# Mutating a minibinder against an ArsR/SmtB family regulator

The target is a metalloregulator ArsR/SmtB family transcription factor from Gordonia rubripertincta.

Target sequence: MDAFEAIADPTRRALVERLAQRPARVVDLAAEHPVSRPAISRHLRVLGEAGVVAAVDHGRERHYELVSGGLAPVRDWLDGLASGATQPFGEHHLVS

Starting binder sequence: MSSLSKEELAEKYFNSDDPKVLAQFYSTALFVYGIPHAKGERQKRLAIELARRYRRRLRETGDEEAERLLEEFVSRTPSARRFYERVEREEEQ

All structures and binding effects described here are computed rather than measured.

## Design 1: F73Q

The F73Q variant of the binder gains a great deal of predicted affinity. In helix 4, the phenylalanine lies against target R13, whereas glutamine hydrogen-bonds to that arginine and contacts target P10. An amide probably suits this charged neighbor better, though new helix 1 contacts with target D2 and E5 may also help. This design becomes the parent.

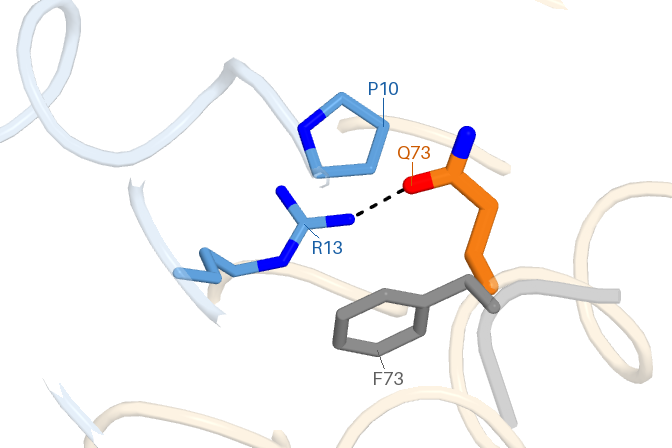
F73Q beside target P10 and R13, with the old side chain gray, the new one orange and target residues blue. In every panel, a dashed line is a polar contact in that particular model; the discussion ignores those that don't recur across predictions.

## Design 2: F31I, V32E, R76H, S79H

Together, F31I, V32E, R76H and S79H greatly weaken predicted binding. In the parent's helix 2, F31 contacts target I7, R13, V16 and E17, while V32 meets target V74, R75 and L78. Binder R76 (helix 4) touches target P10, and S79 (helix 5) hydrogen-bonds to target E17. The mutant cannot be placed reliably, so the cost of putting glutamate near nonpolar side chains is only a possible explanation.

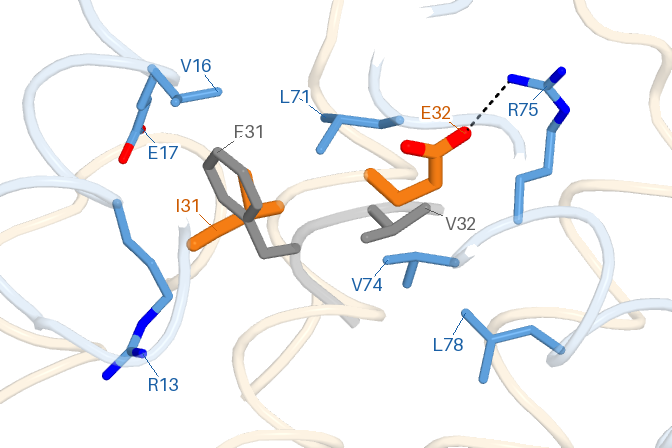
V32E and F31I with target R13, V16, E17, V74, R75 and L78.

## Design 3: Y13R

With Y13R, modelled binding suffers badly. The helix 1 tyrosine rests against target F4 and hydrogen-bonds to target E5. Arginine only grazes E5 despite their opposite charges, and the binder shifts, separating its K6 from target W77. Losing nonpolar contact with F4 plausibly contributes.

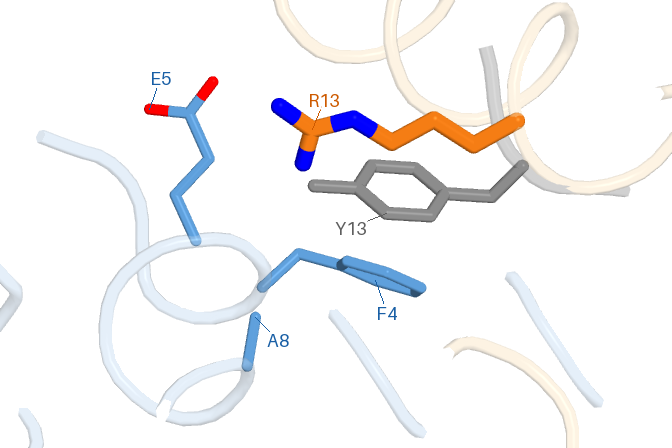
Y13R with target F4, E5 and A8.

## Design 4: K6F, F14I, A29M, Q43I

The variant carrying K6F, F14I, A29M and Q43I loses much of its predicted affinity. In the parent, K6 and F14 (helix 1) and A29 (helix 2) meet target W77, L81 and L78, respectively, while Q43 (helix 3) brushes target R75 and D79. Methionine might crowd the space alanine occupies, but no dependable complex emerges to show the cause.

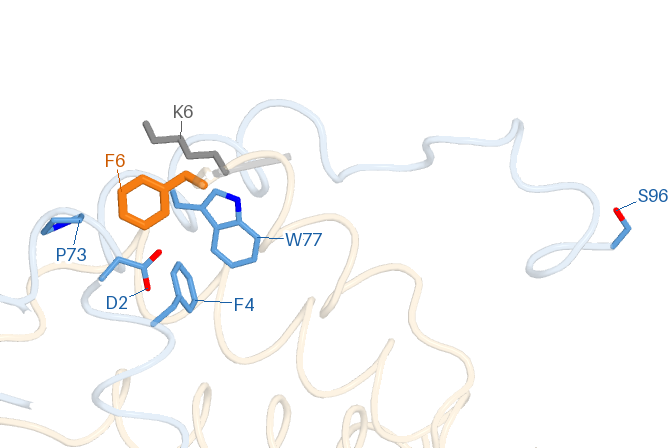
K6F with target D2, F4, P73 and W77.

## Design 5: K6E, A10T, T28I, I35L

Combining K6E, A10T, T28I and I35L improves computed binding. In helix 1, E6 loses a backbone hydrogen bond to target W77 but adds contact with target M1, and T10 turns a faint touch on W77 into a hydrogen bond. In helix 2, I28 gives up a hydrogen bond to target R13 and covers target A8 as well as F4 and I7, a nonpolar patch that should suit isoleucine. Binder L35 stays peripheral.

The binder also shifts, and its S3 and L4 form hydrogen bonds with the target's N-terminus. No mutation can be credited alone, and all four pass into the new parent.

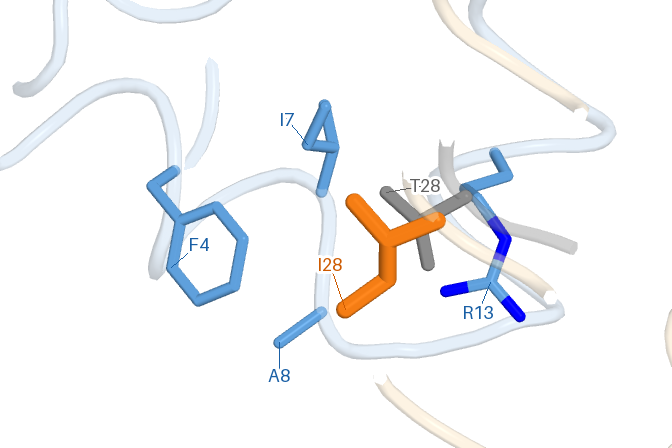
T28I with target F4, I7, A8 and R13.

## Design 6: T77R

With T77R, predicted binding suffers. The loop threonine sits against target R13, A14 and E17. Arginine loses the R13 contact, and neighboring binder R76 leaves target P10 and T11. A long, positive side chain may fit poorly so close to the target's own arginine.

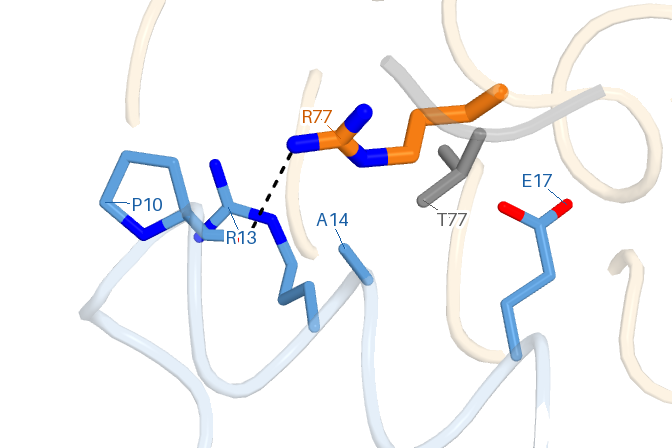
T77R with target P10, R13, A14 and E17.

## Design 7: L4A, L9G, F25N, F31A

The L4A, L9G, F25N and F31A variant shows a large loss of predicted affinity and has no reliable bound arrangement. The parent's L4, in the opening loop, binds through its backbone. Its L9 (helix 1) and F25 (helix 2) both contact target F4 and W77, and its F31 covers target I7, R13 and V16. Shrinking these together probably strips away much of the hydrophobic interface.

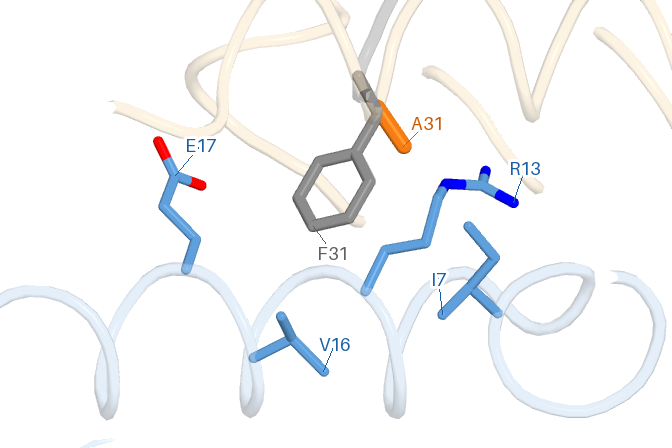
F31A with target I7, R13, V16 and E17.

## Design 8: E6L, F31Y, K39L, P78Y

E6L, F31Y, K39L and P78Y jointly weaken modelled binding by a wide margin. Binder Y31 adds a hydrogen bond to the backbone of target R13, and loop residue L39 newly reaches target R75 and L78. In helix 5, Y78 trades packing against target E17 for a backbone hydrogen bond. However, the binder shifts, L6 loses target M1, and binder S3 and L4 lose hydrogen bonds to the target's N-terminus. These losses may outweigh the new contacts.

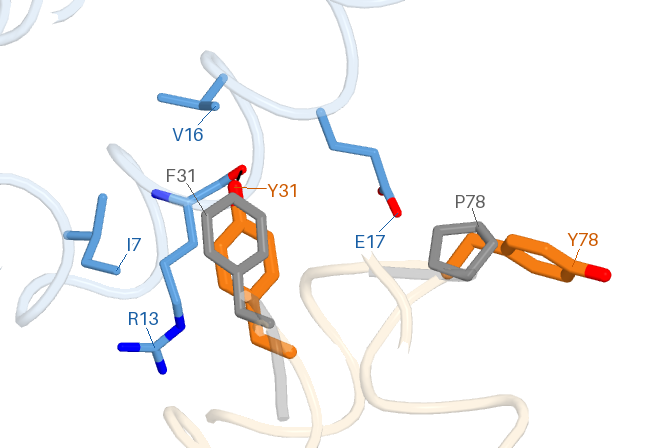
F31Y and P78Y with target I7, R13, V16 and E17.

## Design 9: L4K, E6I, R76Q, P78H

With L4K, E6I, R76Q and P78H, computed binding declines. Binder K4 loses the backbone hydrogen bonds to target M1 and E5, and I6 only skims target W77. Binder Q76 keeps target P10 but not the bond to T11, while H78 bonds to target E17 through its backbone. A loosened N-terminal segment is one plausible cause.

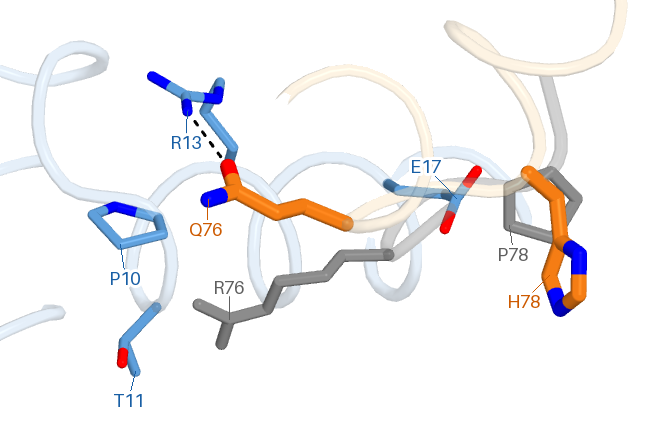
R76Q and P78H with target P10, T11, R13 and E17.

## Design 10: Y13L, R76K

The Y13L and R76K variant loses predicted affinity. Leucine keeps the tyrosine's contact with target F4, while lysine lets go of target P10 and T11. The lost contacts are the more visible change, but leucine may also cover F4 less well than a ring does, and this pair cannot separate the effects.

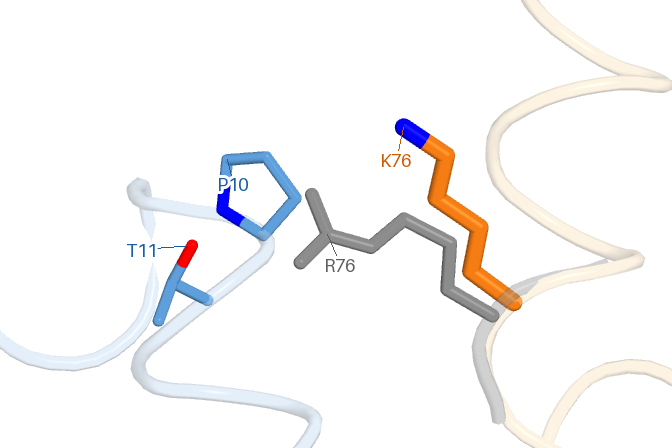
R76K with target P10 and T11.

## Design 11: L4M, Y33F, L46A, R76G

L4M, Y33F, L46A and R76G have little net effect on predicted binding. Binder M4 preserves the backbone hydrogen bonds, and A46 (helix 3) still meets target A82. In helix 2, F33 stays against target L78 but loses the hydrogen bonds to L78 and D79. Binder G76 gives up target P10 and T11. Unless effects cancel, the Y33 hydroxyl and R76 side chain are dispensable, which casts suspicion on Y13L in design 10. The parent stays.

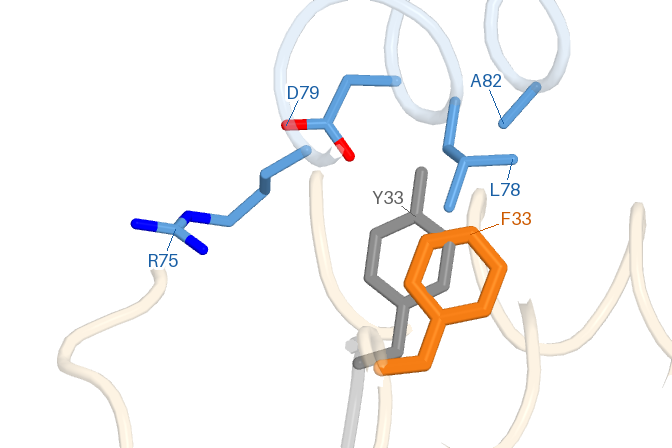
Y33F with target R75, L78, D79 and A82.

## Design 12: P36M, R53H

With P36M and R53H, modelled binding improves. The loop proline has no lasting target contact, whereas methionine reaches target L71 and R75 and makes a backbone hydrogen bond to R75. Its flexible, nonpolar chain should suit both leucine and the aliphatic stem of arginine. In helix 3, H53 exchanges contact with target A85 for F89. Both mutations enter the new parent.

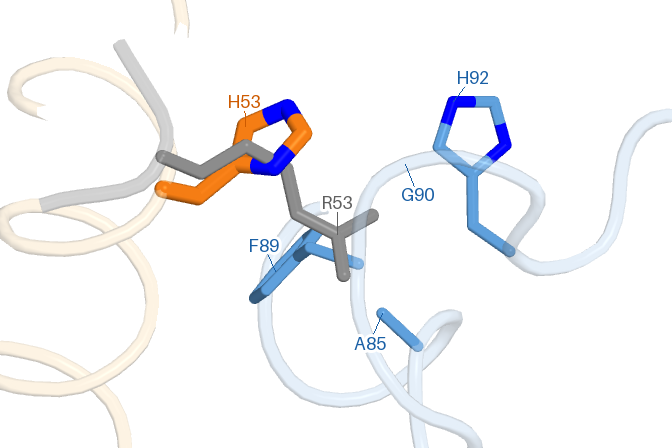
R53H with target A85, F89, G90 and H92.

## Design 13: H53R

The H53R variant roughly keeps its predicted affinity. The restored arginine leaves target F89 and only brushes target A85 and E91. Because this reversion retains binder M36, it points to P36M as the main source of the previous gain. The parent keeps H53.

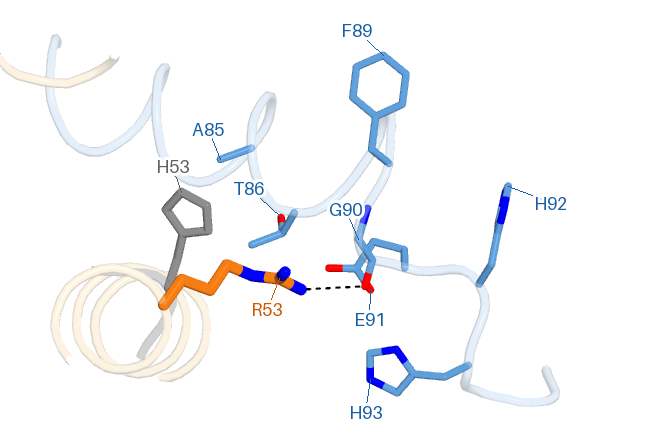
H53R with target A85, F89, E91 and H92.

## Design 14: E49G

E49G has no clear effect on computed binding. The helix 3 glutamate scarcely reaches target F89, and glycine makes no stable target contact, so there seems to be little to lose. The mutation is not carried forward.

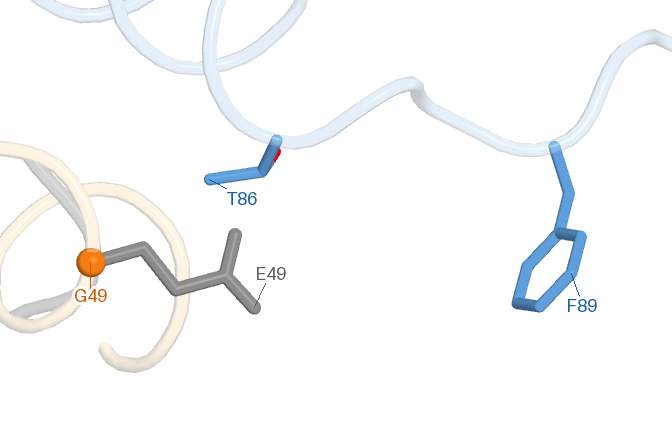
E49G with target T86 and F89.

## Design 15: S5D, E6I, A38Q, Q73F

With S5D, E6I, A38Q and Q73F, predicted binding suffers. Binder loop positions 5 and 38 lose only marginal contacts, but I6 loses target M1, and hydrogen bonds from binder S3 and L4 to the target's N-terminus break. Binder F73 keeps target P10 but forfeits the hydrogen bond to R13. Design 1 suggests that this reversion contributes to the decline.

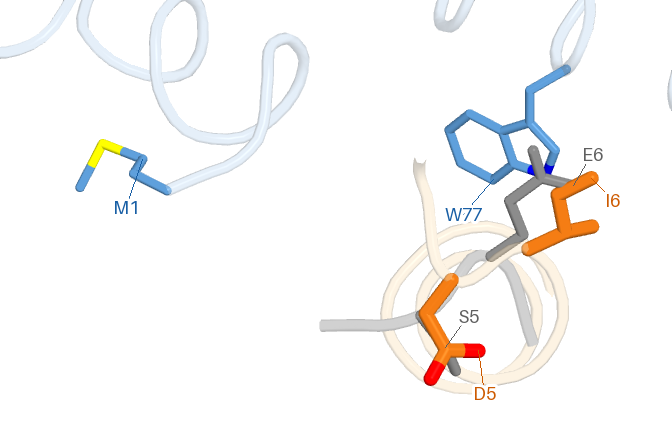
E6I and S5D with target M1 and W77.

## Design 16: F14Y

The F14Y variant keeps about the same predicted affinity. Either ring in helix 1 rests against target L81, and the added hydroxyl finds no hydrogen-bond partner on the target, which may explain the indifference. The parent is unchanged.

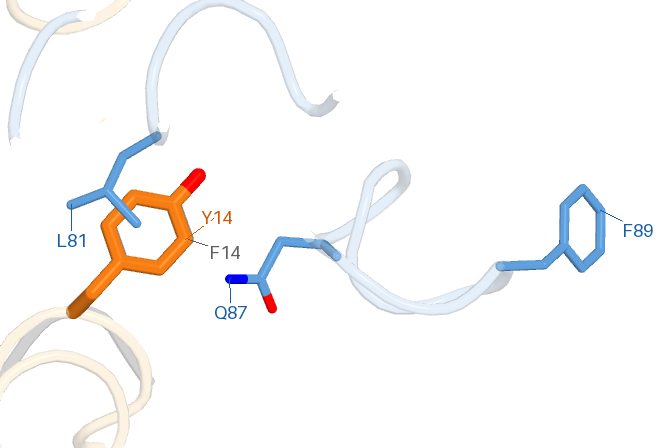
F14Y with target L81, Q87 and F89.

## The final design

The best design overall is design 12, which carries K6E, A10T, T28I, I35L, P36M, R53H and F73Q. It is predicted to bind far better than the starting binder, with a confidently modelled interface.

Final binder sequence: MSSLSEEELTEKYFNSDDPKVLAQFYSIALFVYGLMHAKGERQKRLAIELARHYRRRLRETGDEEAERLLEEQVSRTPSARRFYERVEREEEQ

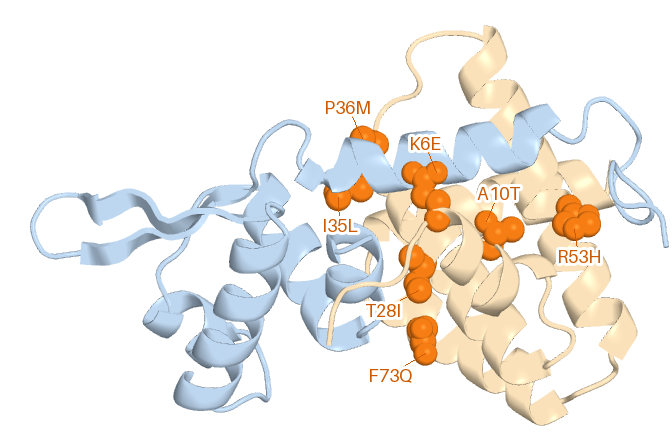
The final complex, with the target pale blue, the binder pale orange and side chains that differ from the start as orange spheres.

## What this target wants from a binder

The predictions favor a hydrophobic center. Binder L9, Y13, F25 and I28 surround target F4, with an aromatic ring apparently preferred at position 13. Binder F31 covers target I7 and V16, while A29, V32 and rings at 14 and 33 line the target helix bearing L78 and L81. Methionine at 36 extends this surface to target L71 and R75.

At the edges, they favor hydrogen bonding from binder glutamine 73 to target R13. The best design also joins binder T10 to target W77, S79 to target E17, and S3 and L4 to the target's N-terminus, though these bonds are not tested singly. Binder positions 49 and 53 appear tolerant.

The predictions argue against arginine at binder positions 13 and 77, and phenylalanine at 73. Less directly, since the evidence comes from combined mutations, they discourage putting charge into the hydrophobic center, shrinking several of its large side chains, or placing a bulky nonpolar residue at position 6.